Target: Secondary thiamine-phosphate synthase enzyme, from Chloroflexota (possibly one domain of it).

Target sequence: MDWLKDTLTFETRGKGMYLITKNIQELLTEWKVQEGQCTLFVPHTSASLALSECYDPDARADVEQFFERIAPENQSWHKHTLEGGDDSPSHMRAVISHNSLTIPIDQRKLSLGTWQGVYLFEHRQSPMLRKVLVRCLKVT

Starting binder, a 77-residue minibinder: ERTYYAFRFRRDSSSDDSRDAVIAAALKEMAPMLGASVSPTSIAEAVAGDRRFVLVYAYALSDGTTFVSFREVPKDQ

Modelled complex:
Amino acid sequence: MDWLKDTLTFETRGKGMYLITKNIQELLTEWKVQEGQCTLFVPHTSASLALSECYDPDARADVEQFFERIAPENQSWHKHTLEGGDDSPSHMRAVISHNSLTIPIDQRKLSLGTWQGVYLFEHRQSPMLRKVLVRCLKVT
Amino acid sequence: ERTYYAFRFRRDSSSDDSRDAVIAAALKEMAPMLGASVSPTSIAEAVAGDRRFVLVYAYALSDGTTFVSFREVPKDQ
């Protein structure tokens, strides 16, 4: 078994889900991973990860709107306001979503459902640089 | 360590959905991010000054939502 590591850095522009499945798969292909386990970790307090549908755009839009509704900006009870009206909600959105995902690797691919995608979920409005740590246990 | 640019944008329903048109739209979106002009050098490669990029994917959904990603190639490769 091998322990494989890399860091992917993404530049994002605005809130939303950014499809990153192929960026991960490119790395697994280069590493020649047949079977194993892929762990992703976002070391940020205002971005996160999601596994969600990547076929119907309405499904993705509904998830994004859901987060707008459950963690709205500029609320009177927000005390953390010096970094903009979107910063406190971005932390809340990150707390209630995934900082980490672990996905099996079978037959050289992430073992995703047919319409399932891996997303980097950006919660800030301004452009950001976001790291995704990749750790792979390569069995074969 | 790898550096990617990930884009999500919407193309209107009258847009040419060919791979070349989707890539051209993504390169247009990259220019403001880099503060420089971005030019294709092949089907899957682009440059901005001395910086080189390779296409990772271009994926368009039925409503025109489009995901594109490029990987920046380090100067020593």

Everything below is computed, not measured: the structures are models, and each verdict on binding is a prediction taken from how a model scored the interface.

### Variant 1: Y57F

Y57F appeared beneficial to predicted binding, so it was carried forward. Binder Tyr57, on strand 4, had packed on target Lys22 and hydrogen-bonded to the backbone of target Leu19. Phe57 gave up that hydrogen bond and packed on both Leu19 and Lys22. Probably a purely nonpolar ring suits the surface beside Leu19 better than one carrying a hydroxyl.

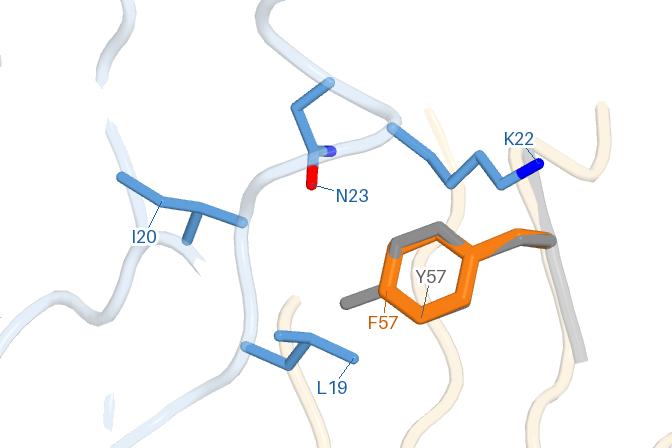
Close-up of Y57F with target residues Leu19, Ile20, Lys22 and Asn23; the old side chain is gray, the new one orange and the target's residues blue. Only one of the repeated predictions is pictured each time, with dashes for its possible hydrogen bonds; the discussion ignores those that don't recur across predictions.

### Variant 2: T3R, R8Y and F67D

The binder with T3R, R8Y and F67D was predicted to outbind the working design, and all three edits were kept. On strand 1, Thr3 had made only slight contact with target Thr9, while Arg3 formed a salt bridge with target Glu11. Arg8 had paired with target Glu64 but sat near the like charge of target Arg60. Tyr8 packed on Gly16, Met17, Tyr18 and Arg60 and still hydrogen-bonded to Glu64. On strand 5, Asp67 lost Phe67's packing on target Tyr18 and Tyr119 but gained a salt bridge with Arg60. Better charge matching is a likely reason, though the three edits can't be separated.

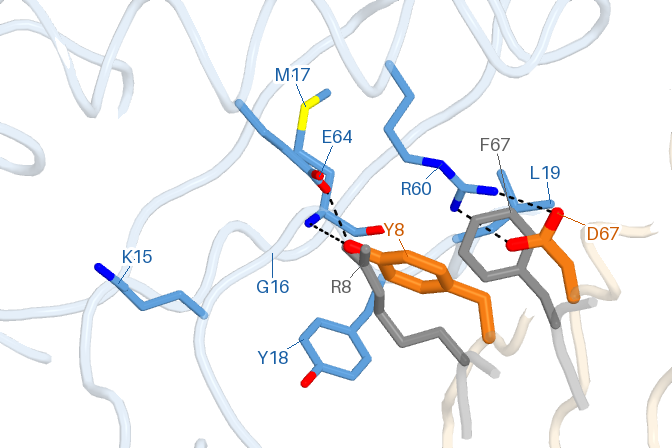
Close-up of R8Y and F67D with target residues Lys15, Gly16, Met17, Tyr18, Leu19, Arg60 and Glu64.

### Variant 3: S15D and S69N

With S15D and S69N introduced, the complex with the target was predicted to be much weaker, and neither was kept. Binder Ser15 sat in a loop with no lasting contact to the target. Ser69, on strand 5, hydrogen-bonded to target Asn23. The model could not place this variant reliably, so its contacts can't explain the drop or say which edit caused it.

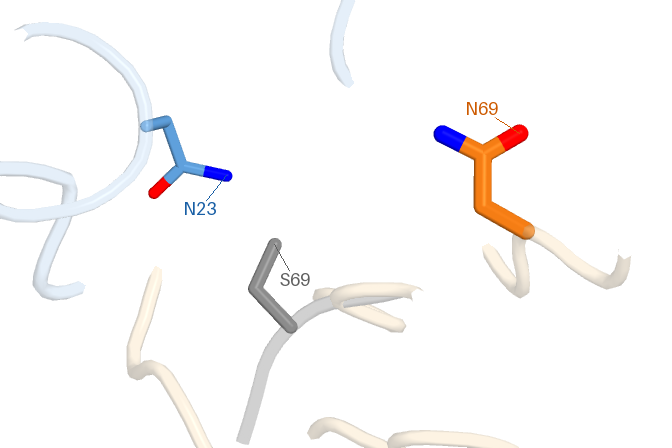
Close-up of S69N near target Asn23, with the variant laid onto the earlier design's pose.

### Variant 4: L61Y

For predicted binding to the target, L61Y was about neutral, and the working design stayed as it was. Binder Leu61, on strand 4, packed on target Pro57, and Tyr61 did the same. Both side chains offer nonpolar surface to the proline, which may be why the swap changed so little. Elsewhere, binder Tyr8 and Arg10 picked up contacts with target Glu64, without a clear benefit.

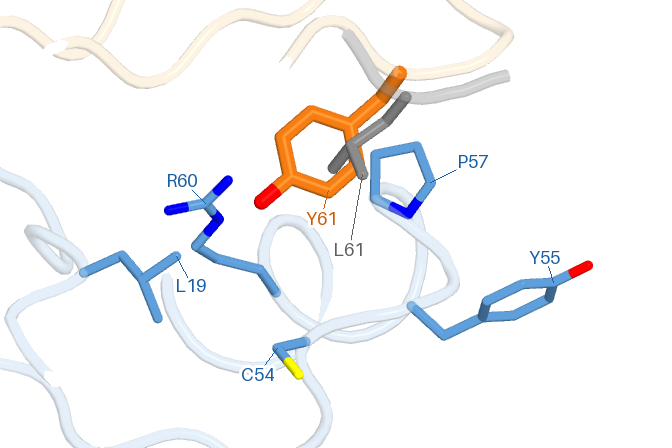
Close-up of L61Y with target residues Leu19, Cys54, Tyr55, Pro57 and Arg60.

### Variant 5: I43P and L61Y

The variant with I43P and L61Y gained predicted affinity, and both edits were carried forward. This time Tyr61 packed on target Tyr55 as well as Pro57, and hydrogen-bonded to the backbone of target Cys54. Binder residue 43 is in a loop and had no steady target contact before or after. Since L61Y alone had just come out neutral on the same background, the gain seems to need I43P, by itself or together with Tyr61. Proline may stiffen the loop, but the contacts don't show that.

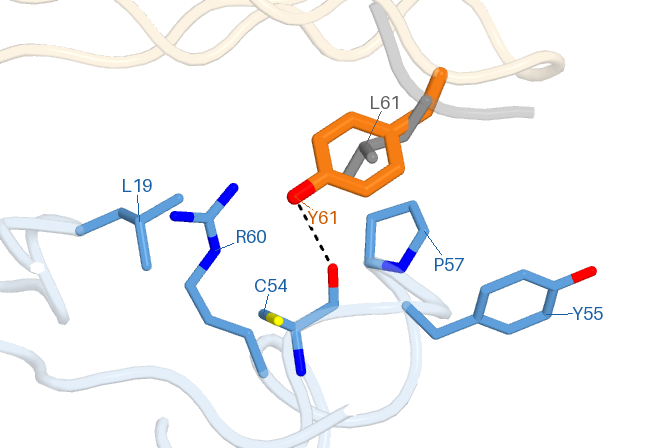
Close-up of L61Y, from the variant that also carries I43P, with target residues Leu19, Cys54, Tyr55, Pro57 and Arg60.

### Variant 6: E1A

E1A appeared inconsequential for predicted binding and was not adopted. Glu1, in the loop at the binder's start, made a backbone hydrogen bond to target Asp6 and packed on target Thr7. Ala1 lost the packing but kept the hydrogen bond. That bond comes from the binder's backbone, so it doesn't depend on glutamate's side chain, which probably explains the small effect.

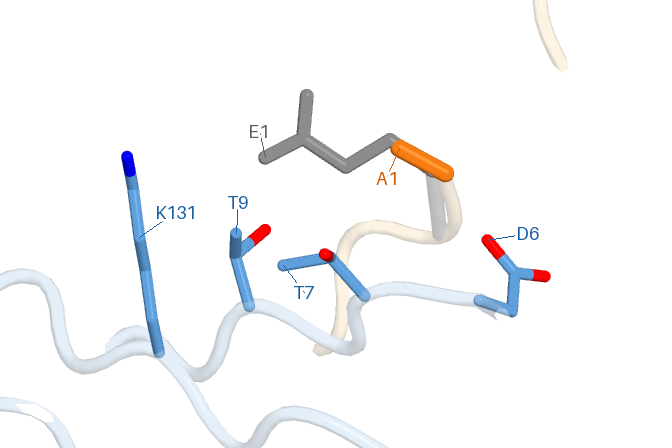
Close-up of E1A with target residues Asp6, Thr7, Thr9 and Lys131.

### Variant 7: F57E

The binder with F57E was predicted to underperform the working design, so Phe57 stayed. Phe57 had packed on target Leu19 and Lys22. Glu57 formed a salt bridge with Lys22 but lost Leu19. The likely lesson is that a charge pair with the lysine didn't make up for lost nonpolar contact with the leucine. Several binder contacts with target Arg13 disappeared too, and those may have contributed.

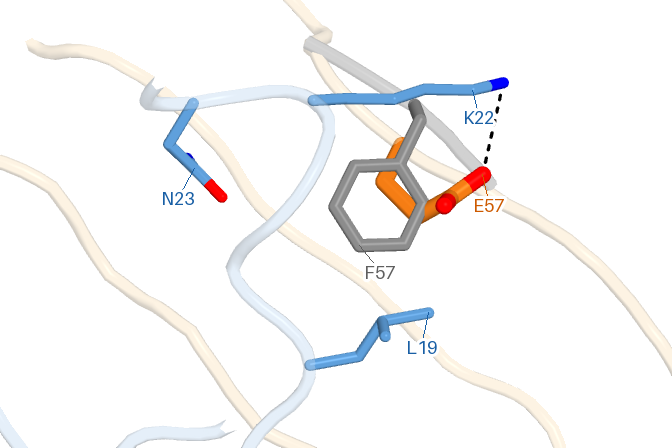
Close-up of F57E with target residues Leu19, Lys22 and Asn23.

### Variant 8: F7V and V56A

When F7V and V56A were introduced, the complex with the target was predicted to be far weaker, and both were dropped. Binder Phe7, on strand 1, had packed on target Arg13, a contact Val7 lost. Val56, on strand 4, had packed on target Lys22, Asn23 and Glu26, while Ala56 only grazed Asn23. Both edits removed nonpolar bulk, which may be the reason, but the pair doesn't show which loss mattered more.

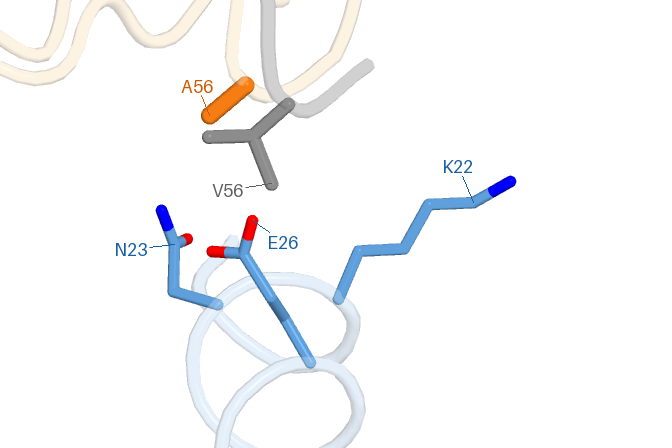
Close-up of V56A with target residues Lys22, Asn23 and Glu26.

### Variant 9: V56W and Y61K

For binding to the target, V56W and Y61K were predicted to be strongly detrimental together, and the working design was unchanged. Val56 had its packing on Lys22, Asn23 and Glu26, and Tyr61 had its contacts with Cys54, Tyr55 and Pro57 of the target. No trustworthy placement came out of the model for the new side chains, so the contacts offer no explanation. Tryptophan may be too large for position 56, but that is only a guess.

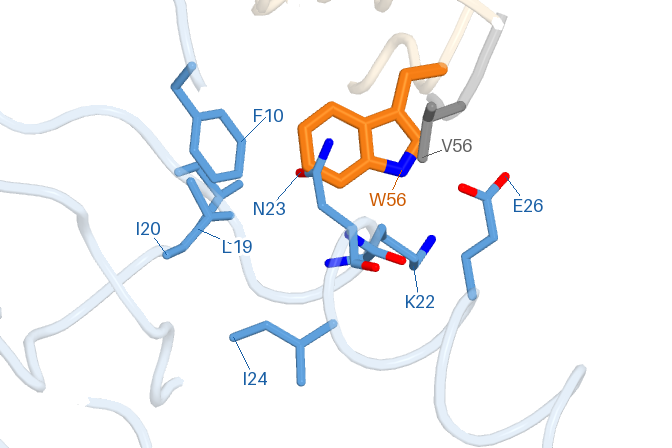
Close-up of V56W, laid onto the earlier design's pose, with target residues Phe10, Leu19, Ile20, Lys22, Asn23, Ile24 and Glu26.

### Variant 10: F7L and E29W

The variant with F7L and E29W gained predicted affinity, and both edits were kept. Leu7 lost Phe7's packing on target Arg13. Glu29, on helix 1, had formed a salt bridge with that same arginine; Trp29 packed on it instead and added a backbone hydrogen bond to it. A broad aromatic side chain can pack well against arginine, which may have helped. Binder Ala6 and Tyr8 also shifted their contacts, so the gain can't be pinned on one edit.

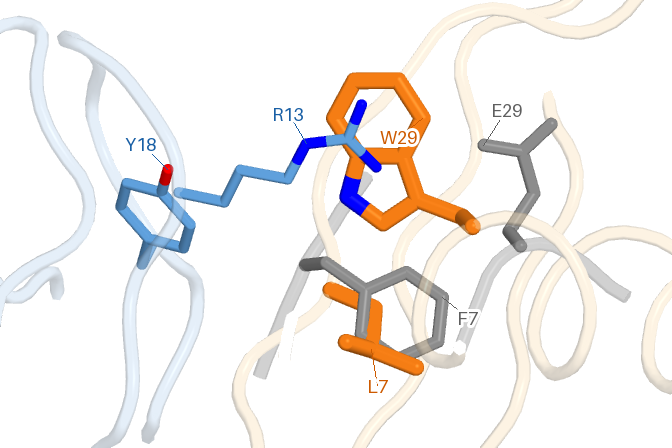
Close-up of E29W and F7L with target residues Arg13 and Tyr18.

### Variant 11: E1H, R2W and P32E

E1H, R2W and P32E together appeared strongly detrimental to predicted binding, and none was kept. Binder Arg2, on strand 1, had formed salt bridges with target Asp6 and Glu30. Trp2 kept the backbone pairing with Thr7 and Thr9 and packed on several target residues, but lost both salt bridges. Losing a positive charge between two acids is the likeliest reason. His1 still hydrogen-bonded to Asp6, and Pro32 had made little contact to begin with.

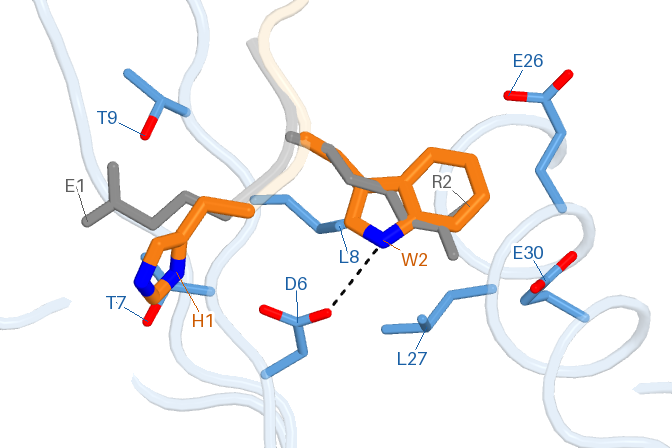
Close-up of R2W and E1H with target residues Asp6, Thr7, Leu8, Thr9, Glu26, Leu27 and Glu30.

### Variant 12: E1T and Y5L

The binder with E1T and Y5L was predicted to roughly match the working design, which was left alone. Thr1 kept the backbone hydrogen bond to target Asp6 but lost the packing on Thr7. Leu5, on strand 1, packed on target Glu11 just as Tyr5 had. With the main contacts at both positions preserved, a small effect is unsurprising.

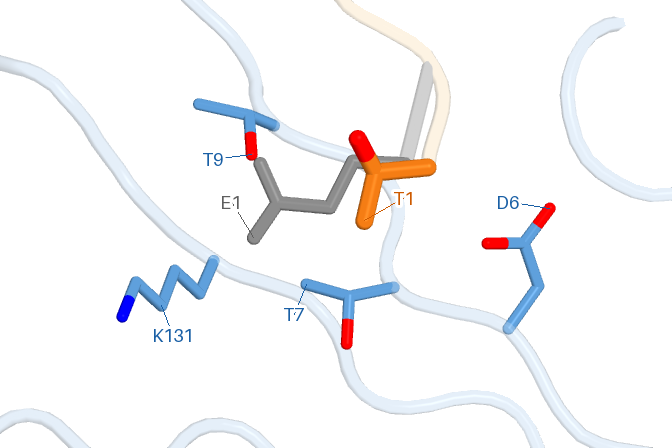
Close-up of E1T with target residues Asp6, Thr7, Thr9 and Lys131.

### Variant 13: R2N and D63P

When R2N and D63P were introduced, the complex with the target was predicted to be weaker, and neither was adopted. Asn2 kept only the backbone pairing with target Thr9, losing the salt bridges with Asp6 and Glu30 and the packing on Leu8 and Leu27. Pro63, in a loop, lost Asp63's packing on target Pro57 but also its like-charge proximity to Asp58. The loss of Arg2's charge and reach is the likelier cause, though the pair doesn't prove it.

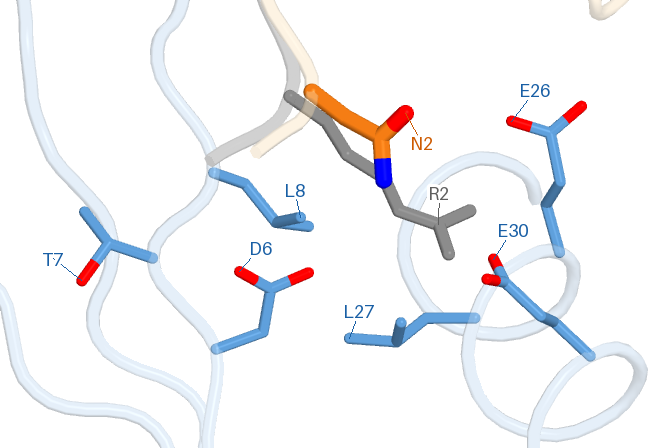
Close-up of R2N with target residues Asp6, Thr7, Leu8, Glu26, Leu27 and Glu30.

### Variant 14: A6R and Y8Q

For predicted binding to the target, A6R and Y8Q were strongly detrimental as a pair, and the working design stood. Arg6, on strand 1, packed on target Tyr18 and Leu19 but came close to the like charge of Arg60. Gln8 gave up almost all of Tyr8's packing, along with its hydrogen bond to Glu64. Losing the aromatic ring and adding a repulsive charge could each have hurt.

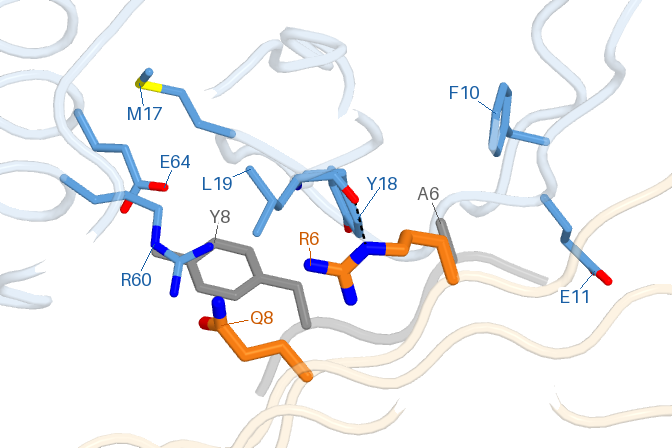
Close-up of A6R and Y8Q with target residues Phe10, Glu11, Met17, Tyr18, Leu19, Arg60 and Glu64.

### Variant 15: P32V and Y61D

The variant with P32V and Y61D lost a great deal of predicted affinity, and both edits were discarded. Asp61 still packed on target Pro57, and Val32 lost only a slight contact with Arg13. Binder Arg3's salt bridge with Glu11 disappeared, though Arg51 formed one there. A small charged side chain is a poorer partner for proline than tyrosine, but these contacts don't fully explain so large a drop.

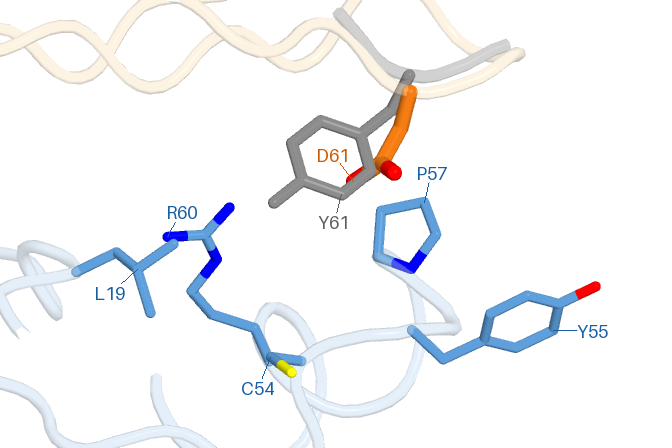
Close-up of Y61D with target residues Leu19, Cys54, Tyr55, Pro57 and Arg60.

### Variant 16: R2Q, A6R and P32W

R2Q, A6R and P32W together appeared strongly detrimental to predicted binding, and none was kept. Gln2 hydrogen-bonded to target Glu30 but lost both salt bridges and the packing on Leu8 and Leu27. Arg6 and Trp32 actually gained target contacts, the latter with Arg13 and Pro127. The missing charge at position 2 is a plausible cause, but the three edits weren't separated.

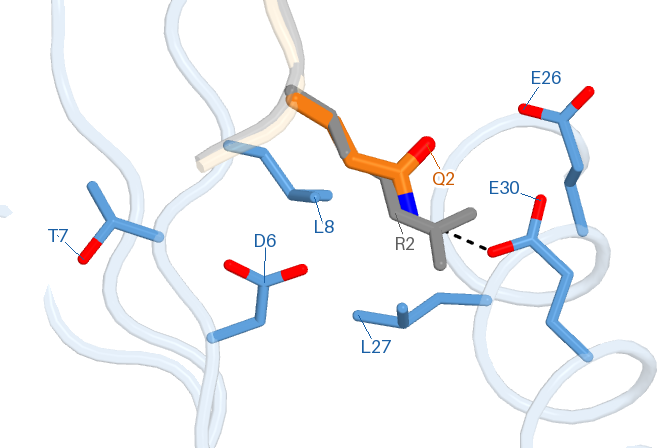
Close-up of R2Q with target residues Asp6, Thr7, Leu8, Glu26, Leu27 and Glu30.

### Variant 17: A6Q and Y59L

The binder with A6Q and Y59L was predicted to perform about as well as the working design, and neither edit was adopted. Gln6 kept the backbone pairing with target Glu11 and added packing and hydrogen bonds, including one to Asn23. Leu59, on strand 4, lost most of Tyr59's packing on target Leu19. Gains at one position may have offset losses at the other.

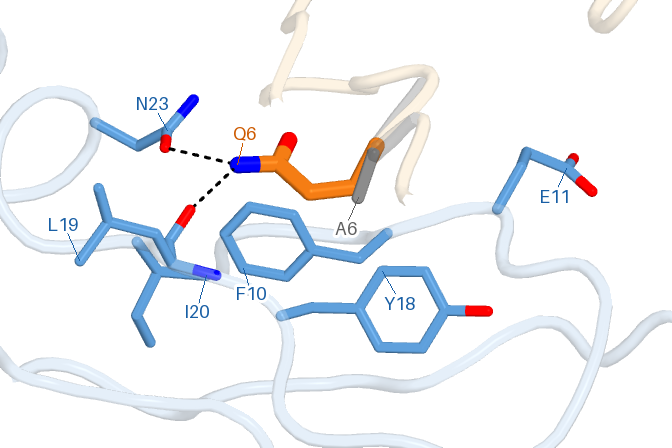
Close-up of A6Q with target residues Phe10, Glu11, Tyr18, Leu19, Ile20 and Asn23.

### Variant 18: R71K

With R71K introduced, the complex with the target was predicted to be essentially no different, and Arg71 stayed. Both Arg71 and Lys71, on strand 5, formed a salt bridge with target Glu26. The preserved positive charge probably explains the match.

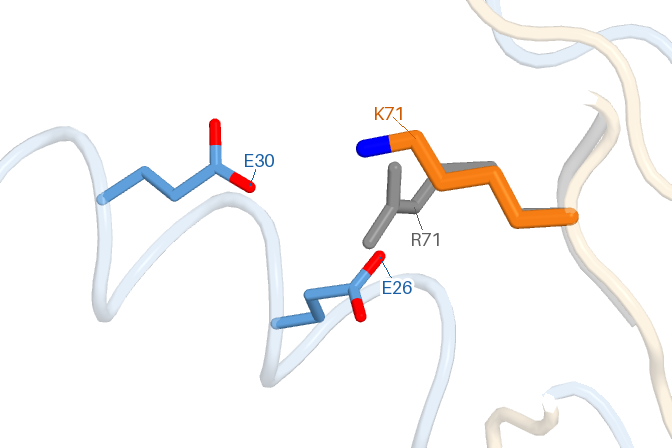
Close-up of R71K with target residues Glu26 and Glu30.

### The final design

The best design overall was the one reached with F7L and E29W. It carries Y57F, T3R, R8Y, F67D, I43P, L61Y, F7L and E29W, and was predicted to bind far better than the start, with a confidently modelled interface.

Final binder sequence: ERRYYALYFRRDSSSDDSRDAVIAAALKWMAPMLGASVSPTSPAEAVAGDRRFVLVFAYAYSDGTTDVSFREVPKDQ

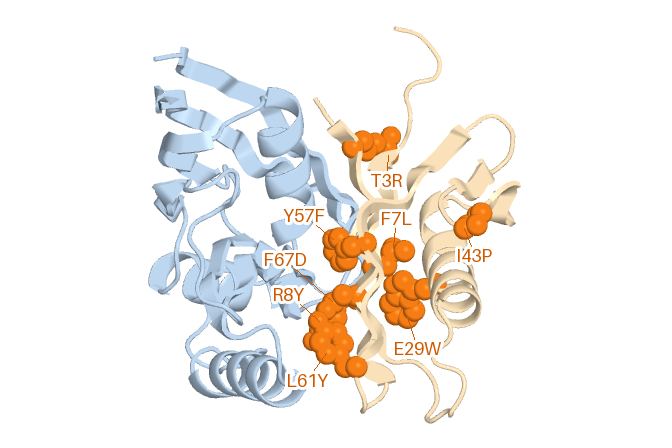
The whole final complex, with the target pale blue, the binder pale orange and the side chains that differ from the start shown as orange spheres.

### What this target wants from a binder

The predictions favor a binder whose strand 1 pairs with the target's Thr7–Glu11 stretch and whose charges answer the target's own. Position 2 should be arginine, facing Asp6 and Glu30: Trp, Asn and Gln all came with losses, though always alongside other edits. Arg3 suits Glu11, and Asp67 suits Arg60, but they arrived together with Tyr8. At position 71, Arg and Lys served equally well against Glu26.

Position 57 gives the clearest lesson, since both of its edits were tried alone: Phe was favored over Tyr and Glu beside Leu19 and Lys22. Position 8 favors an aromatic side chain that can cover Gly16 to Tyr18 and reach Glu64. Position 56 seems to want a mid-sized nonpolar residue, as Ala and Trp both appeared in losing pairs. At position 61, Leu and Tyr were equivalent when compared directly, while Lys and Asp came with large losses next to Pro57. Trp29 looks like a good partner for Arg13, though it was only tested with F7L.

Position 1 is forgiving, because its key contact comes from the backbone. Position 6 tolerated Gln in a pair, whereas Arg, near Arg60, appeared only in losing combinations. The things to avoid are giving up Arg2's charge, trading nonpolar contact at 57 for charge, and placing positive charge near Arg60.